Mutating a minibinder against a chalcone isomerase family protein

The target was a chalcone isomerase family protein from Comamonadaceae. Its site combined hydrophobic strand and loop residues with charged side chains on a helix and nearby loops.

Target sequence: MTTARFRPGLWAALVTLLGALGAVQAQPVLAPQELQSTLPLATLAGDSRFKVWGVGIYDAKLWVAPGFKADEYERHAFALEITYLRDFSNAALAKRSVEEMQRQPDFPKAQLASWEHALRSAFPDVHKGDRLTAIYRPDRSTIFFTNGRETGVITDAGFGPLFFGIWLSTHSSEPRLREALLAGAQPK

Starting 68-residue minibinder: GGSEMDRMIDFLIAQFEGEDPSDPEDAREKRRILRILRELKRNGPNDPEQRRRLRILAAAFGDDYRRQ

Structure prediction before any mutation:
């Protein structure tokens, strides 16, 4: 007399896993709050750490409006979010910026002093962990935030394309950083 | 020209030599950058991109090298 006993297993852990399958998704990188009024639909195009000989300088994120095209970035709204890993004076940030801007073939030399001064006024001194966000607006102005607080606006329409060209132009001194920032915006 | 780059390299070497990192990643970073800076001291920063990178690093330590 042989009786087969069937005992269904408990699948409580499997039921938990199955219930979570539809909810398992990549943790979204949240856009900084200063983008909400200008770029409410911004998406992360890419992020990268800028290093000099292995020394971390900053982390960068590029936030782009729908329809952004990397080869025509000056025709779109976007934001560059930088989180510093080192301290910099506002004077050093402004000087480094205009020196990098001059790598571009159409840099207007007559604007050098006025744009360096405008950047120095728009930038605070930054410390490790400080976050600077620059937004290229539809009116072609550039607005600056530090740690979510507005710190300056440069309304000259010629400025923004050259300033953001530091990271986004094919003349960038850091072509690998450019590639990483634009990774989600590249054509197939 | 060259004397400014020499002062900048000496300044940077002194800054990184003065760090005492407890974190192993920071200690590896210190060793790497000191090796590079000492090589640039010996051979000169003849490449414009090497000089650009030196200026970026020096800016991270403020203006002290410019007061000399």
């Amino acid at each position: 007399m042989t009786t087969a006993r069937f005992r269904p297993g408990l699948w409580a852990a499997l039921v938990t896993l199955l219930g979570a399958l539809g909810a398992v998704q990549a943790q979204p990188v949240l856009a900084p709050q200063e983008l909400q009024s200008t770029l409410p639909l911004a998406t992360l195009a890419g992020d990268s750490r800028f290093k000099v000989w292995g020394v971390g300088i900053y982390d960068a994120k590029l936030w782009v409006a729908p329809g952004f095209k990397a080869d025509e970035y000056e025709r779109h709204a976007f934001a560059l979010e930088i989180t510093y890993l080192r301290d910099f004076s506002n004077a050093a940030l402004a000087k480094r910026s205009v020196e990098e801007m001059q790598r571009q073939p159409d840099f207007p030399k007559a604007q050098l002093a006025s744009w360096e001064h405008a950047l120095r006024s728009a930038f605070p001194d930054v410390h490790k962990g400080d976050r600077l966000t620059a937004i290229y607006r539809p009116d072609r102005s550039t607005i600056f935030f530090t740690n979510g607080r507005e710190t300056g606006v440069i309304t000259d329409a010629g400025f923004g394309p050259l300033f953001f060209g530091i990271w986004l132009s094919t003349h960038s001194s850091e072509p690998r950083l450019r590639e990483a920032l634009l990774a989600g915006a590249q054509p197939k | 020209g060259g004397s400014e780059m020499d002062r900048m390299i000496d300044f940077l070497i002194a800054q990184f030599e003065g760090e005492d990192p407890s974190d192993p990643e920071d200690a590896r970073e210190k060793r790497r950058i000191l090796r590079i800076l000492r090589e640039l001291k010996r051979n000169g920063p003849n490449d414009p991109e090497q000089r650009r990178r030196l200026r970026i690093l020096a800016a991270a330590f403020g203006d002290d090298y410019r007061r000399q």

The binder's second and third helices met the target's W53 and V55, and the third continued past the target's F50, V52, I57 and F88 while also reaching its E100, R103 and E174. All structures and outcomes here were computed, and none was tested experimentally. Each variant was compared with the template, the best design up to that point, which was initially the starting sequence.

The first mutation, L57M, replaced a third-helix leucine lying against the target's V52, W53 and V55. Predicted binding was essentially unchanged, and the leucine stayed. Methionine kept the same partners, probably because it is similarly sized and hydrophobic.

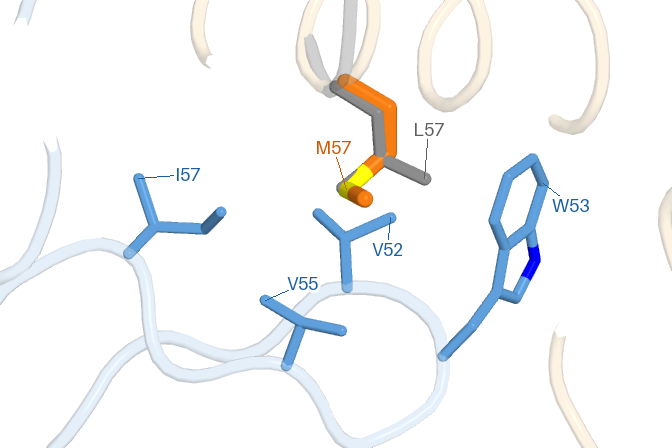
L57M beside target V52, W53, V55 and I57, with the old side chain gray, the new one orange and target residues blue. Only one of the repeated predictions is pictured each time, with dashes for its possible hydrogen bonds; some don't hold up in repeat predictions, and the text doesn't count them.

The next variant combined L37A, A59L and R66F. The binder's L37, in the second helix, had no consistent partner, its third-helix A59 touched target F88, and its loop residue R66 grazed target K95. The set was expected neither to help nor to hurt, and was not kept. The new leucine met target R96 instead of F88, while the other two made no lasting contact. Gains and losses elsewhere may have cancelled.

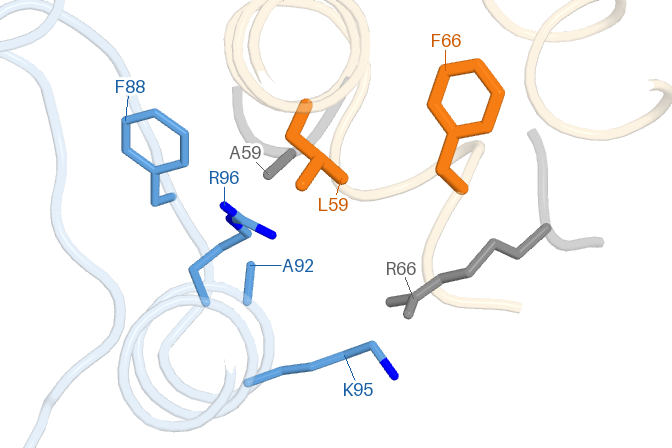
A59L and R66F with target F88, A92, K95 and R96.

R55V, L57R and R66E changed an arginine lying against the like-charged target R96, the leucine on the hydrophobic patch, and the loop arginine. Together they were predicted to weaken binding greatly. The binder could not be placed reliably, so there were no contacts to read, though a charge among the target's V52, W53 and V55 is a plausible cause.

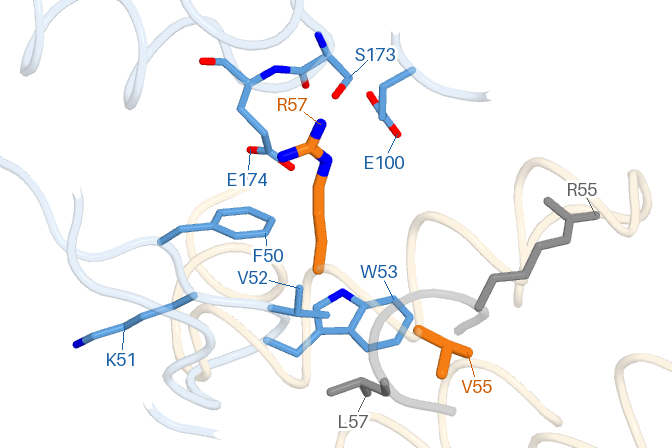
L57R and R55V laid onto the template's pose, near target V52, W53, E100 and E174.

R66N altered only the loop arginine that brushed target K95. It made no real difference to predicted binding and was left out. The asparagine found no regular partner, suggesting that this position contributed little.

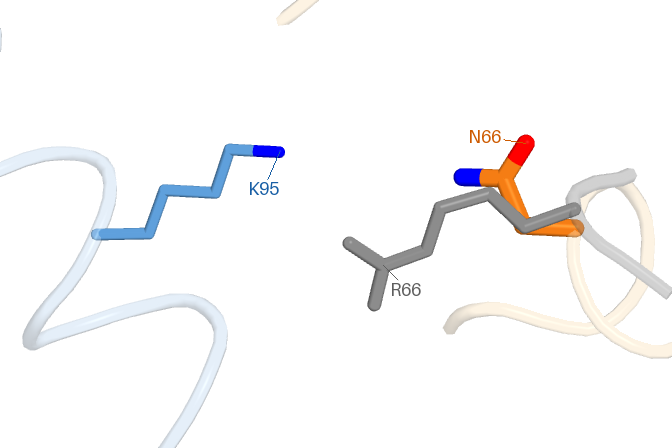
R66N with target K95.

R53A shortened a third-helix arginine that rested against the target's V52 and W53. Binding was predicted to stay about level, so the template stood. Alanine still touched the tryptophan, and the long side chain was apparently dispensable.

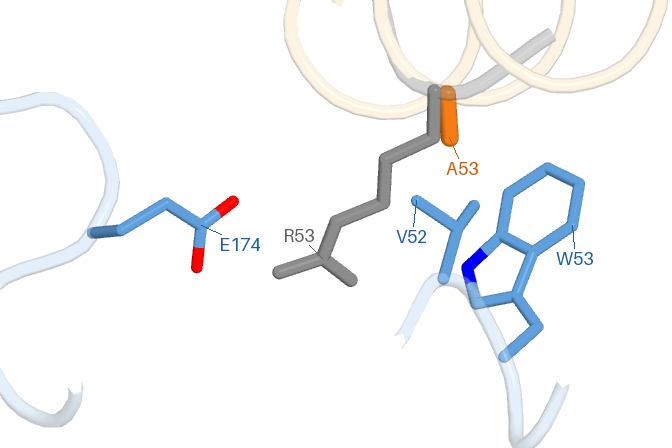
R53A with target V52, W53 and E174.

In the second helix, I33Y replaced an isoleucine contacting target W53 and V55. This was expected to hurt badly. Tyrosine kept both partners and added target G54, while the binder's R55 lost its contact with target R96. The ring may have been too bulky to let the binder settle against this loop.

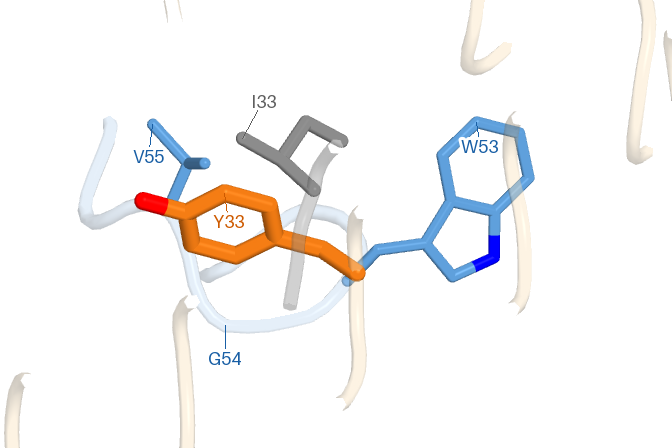
I33Y with target W53, G54 and V55.

E49K, R53F and R55E all lay in the third helix, where the original residues had formed a salt bridge with target R103, touched target V52 and W53, and leaned on target R96, respectively. A large loss of binding was predicted. The binder adopted a different pose, with the phenylalanine on target W53 and neither new charge regularly engaged. Reversing the charge that faced R103 may have contributed, but it was not tested alone.

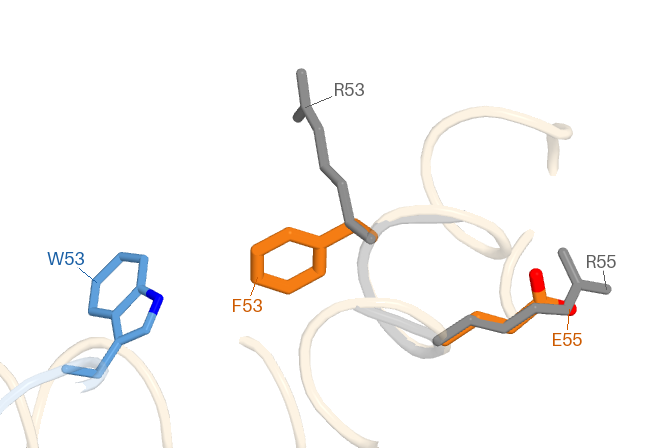
R53F and R55E near target W53, with the template laid onto the variant's pose.

Another variant carried E49F, R52Y and L57P. Besides the glutamate paired with target R103 and the leucine on the hydrophobic patch, it replaced the binder's R52, which formed salt bridges with target E100 and E174 and a hydrogen bond to target S173. The combination was predicted to weaken binding severely, and it yielded no dependable pose. The lost charge pairs could explain this, as could a proline disrupting the helix.

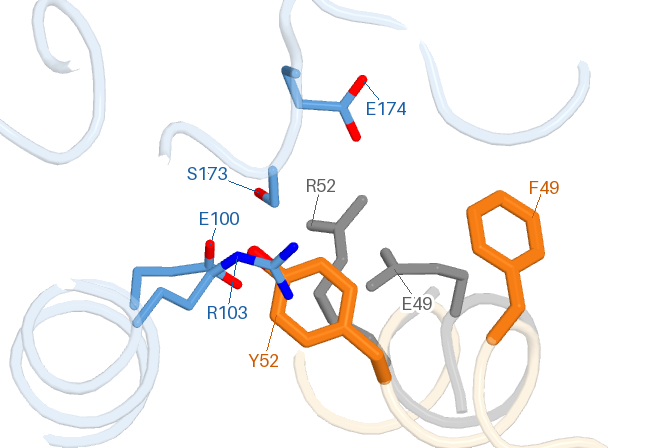
R52Y and E49F laid onto the template's pose, with target E100, R103, S173 and E174.

R52W changed only that arginine between target E100, S173 and E174. It was expected to hurt substantially. Tryptophan lay against target E99 and E100 and hydrogen-bonded to the latter, but could form no salt bridge. Although the binder's R53 now paired with target E174, the acidic cluster seemed to prefer a positive charge at position 52.

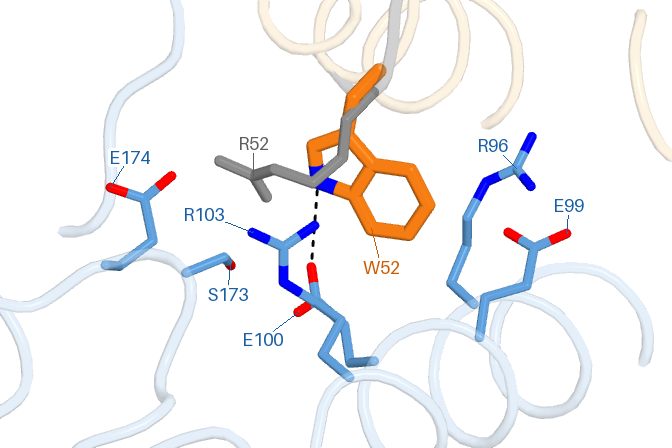
R52W with target R96, E99, E100, R103, S173 and E174.

A60Y enlarged a third-helix alanine that touched target R86 and F88. Predicted binding hardly moved, and the alanine was retained. Tyrosine reached the target's F50, I57, F88, L93 and R96, but the binder's R52 lost its bonds to target E100 and S173. Extra packing in one place was perhaps paid for in another.

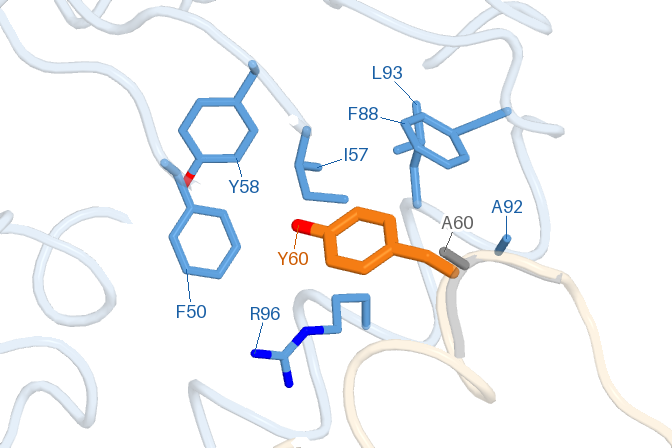
A60Y among target F50, I57, F88, L93 and R96, with the template laid onto the variant's pose.

E49R, R55L and A60E replaced the partner of target R103, the arginine beside target R96, and the alanine against target R86 and F88. Binding was predicted to become much weaker, with no credible placement of the binder. An arginine facing R103 and a carboxylate beside the F88 ring were both possible liabilities.

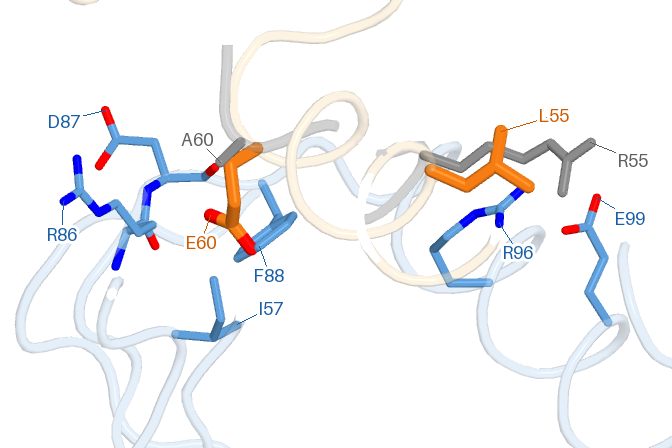
A60E and R55L laid onto the template's pose, near target R86, F88 and R96.

R66I put a hydrophobic residue in place of the loop arginine skimming target K95. No appreciable effect on binding was expected, and it was not adopted. Like asparagine, isoleucine made no persistent contact, consistent with a position outside the working interface.

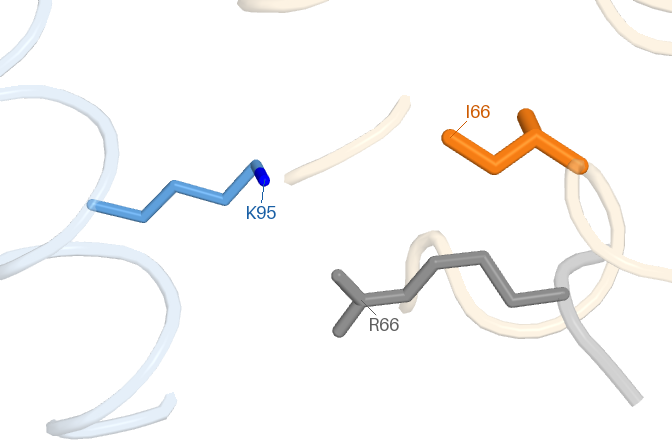
R66I with target K95.

Q50R, R53E and F61L came together in the third helix. The binder's Q50 had touched target W53, its R53 had touched target V52 and W53, and its F61 had just reached target R86. The trio was expected to hurt considerably. The pose shifted, with the new arginine still on the tryptophan, the glutamate hydrogen-bonded to it, and the leucine against target L10. The binder's I33 lost target V55 and its R55 lost target R96, but no single mutation could be blamed.

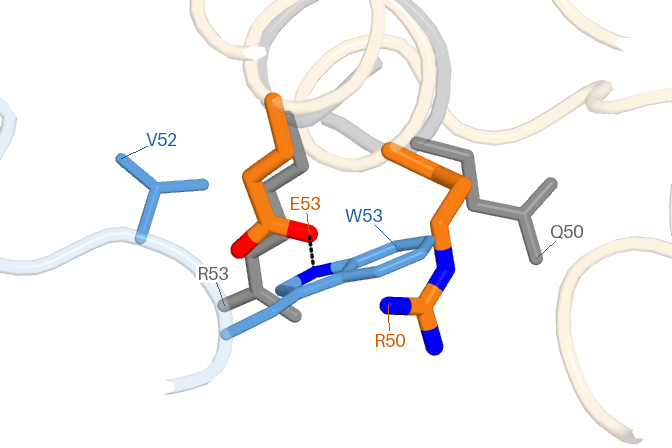
R53E and Q50R near target V52 and W53, with the template laid onto the variant's pose.

L40F, I56F and L57Y introduced aromatic rings. The binder's second-helix L40 had contacted target W53, its third-helix I56 had fitted against target F50, V52 and I57, and its L57 had covered target V52, W53 and V55. The prediction was for far weaker binding, and no trustworthy complex emerged. The rings may have overfilled an already snug interface.

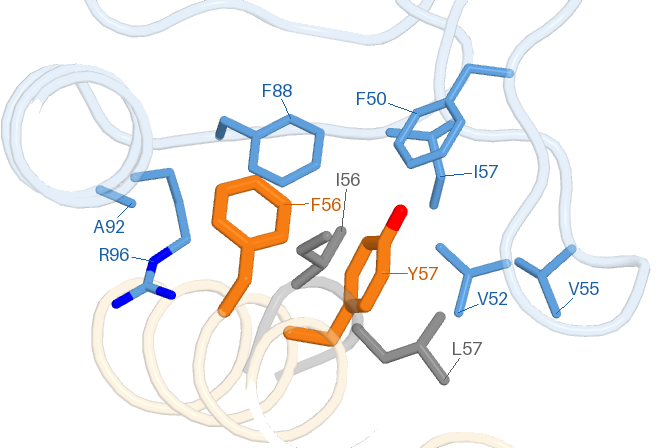
I56F and L57Y laid onto the template's pose, with target F50, V52, V55, I57 and F88.

I56F was then tried alone, replacing the isoleucine against target F50, V52 and I57. It was predicted to weaken binding, though less than the triple mutation. Phenylalanine kept F50 and I57 but lost V52, suggesting that the branched side chain matched this surface better than a flat ring.

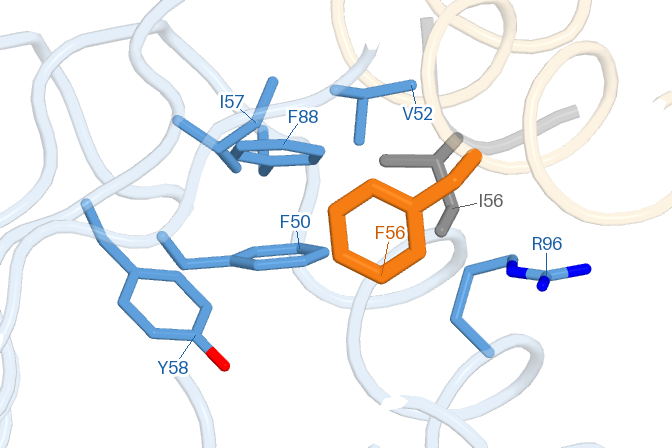
I56F with target F50, V52, I57 and F88.

E29R reversed the charge of a second-helix glutamate that touched target V55 and formed a salt bridge with target R86. The mutation was expected to help, and this variant became the template. Arginine gave up both contacts and only grazed target G54, so the contacts do not explain the gain.

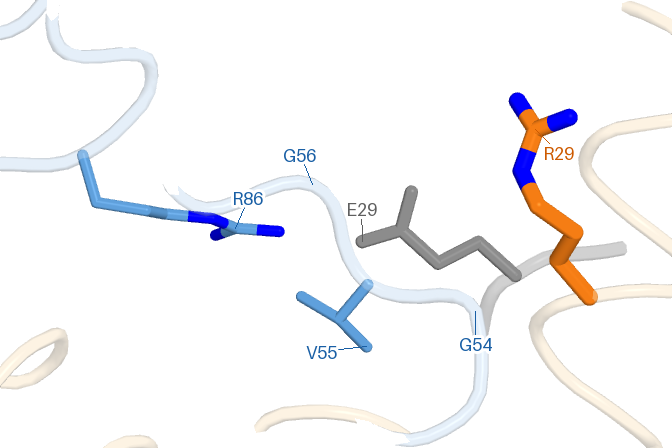
E29R with target G54, V55, G56 and R86.

On that template came I33N, P45V and R53D. The binder's I33 had contacted target W53 and V55, its loop residue P45 had no regular partner, and its R53 had rested on target V52 and W53. Together they were predicted to strengthen binding, and all three were carried forward. Asparagine lay against target W53 and hydrogen-bonded to its backbone, aspartate kept the arginine's partners and added a hydrogen bond to W53, and valine stayed clear of the target. The binder's L37 also joined the tryptophan, while its Q50 left it and its R55 left target R96. The new hydrogen bonds may have helped, but no mutation was isolated, and glutamate at position 53 had also bonded to W53 in a much poorer variant.

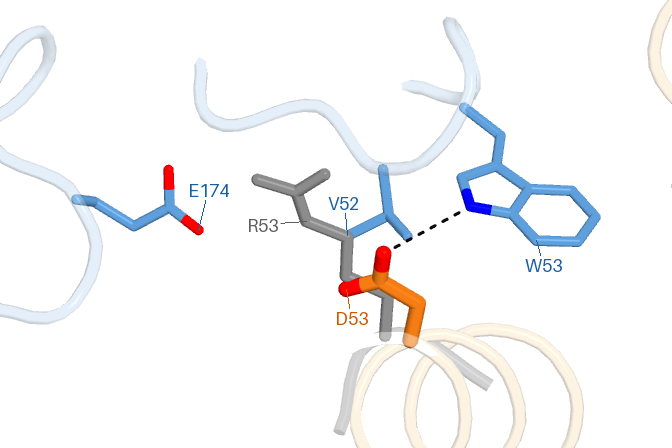
R53D with target V52, W53 and E174.

R32V, L57W and R66L replaced a second-helix arginine skirting target W53 and G54, the leucine against target V52, W53 and V55, and the loop arginine, by now unengaged. They were expected to hurt heavily, and the template was kept. Valine only brushed W53 and the new leucine had no consistent partner. Tryptophan extended to target I57 and R86, but the binder's F16 lost target V55, its L40 lost target W53, and its N33 lost the backbone hydrogen bond. The large ring may have pushed these neighbours away, though it was not tested separately.

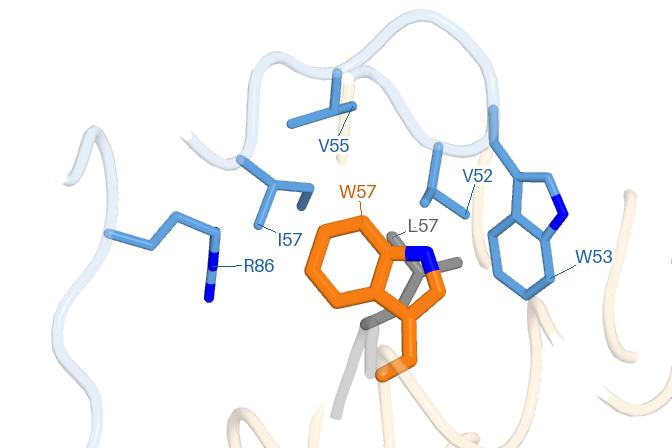
L57W with target V52, W53, V55, I57 and R86.

The best design overall carried E29R, I33N, P45V and R53D. It was predicted to bind more strongly than the starting design, with a confidently modelled interface.

Final sequence: GGSEMDRMIDFLIAQFEGEDPSDPEDARRKRRNLRILRELKRNGVNDPEQRRDLRILAAAFGDDYRRQ

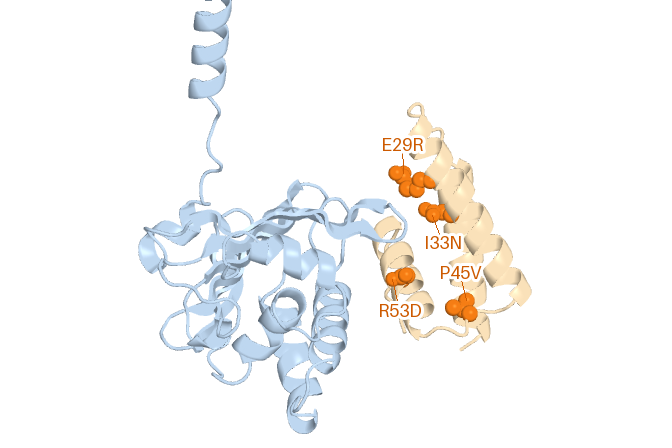
The final complex, with the target pale blue, the binder pale orange and side chains that differ from the start as orange spheres.

The predictions favored a binder that surrounded the target's W53 with aliphatic side chains at binder positions 36, 37, 40, 54 and 57, with the binder's F16 against target V55. Position 57 accepted leucine or methionine, whereas arginine, proline and aromatic rings there appeared only in much poorer combinations. Position 56 suited isoleucine, against target F50, V52 and I57. Short hydrogen-bonding residues at binder positions 33 and 53 were favored as part of a set, and arginine was preferred to glutamate at 29 for reasons that remained unclear.

On the charged side, the predictions favored arginine at binder position 52, facing target E100 and E174, and less directly glutamate at 49, facing target R103. Alanines sufficed at binder positions 59 and 60, where larger residues brought no net gain, and position 66 mattered little. The clearest substitutions to avoid were tyrosine at 33, tryptophan at 52 and phenylalanine at 56, each an aromatic ring predicted to weaken binding on its own.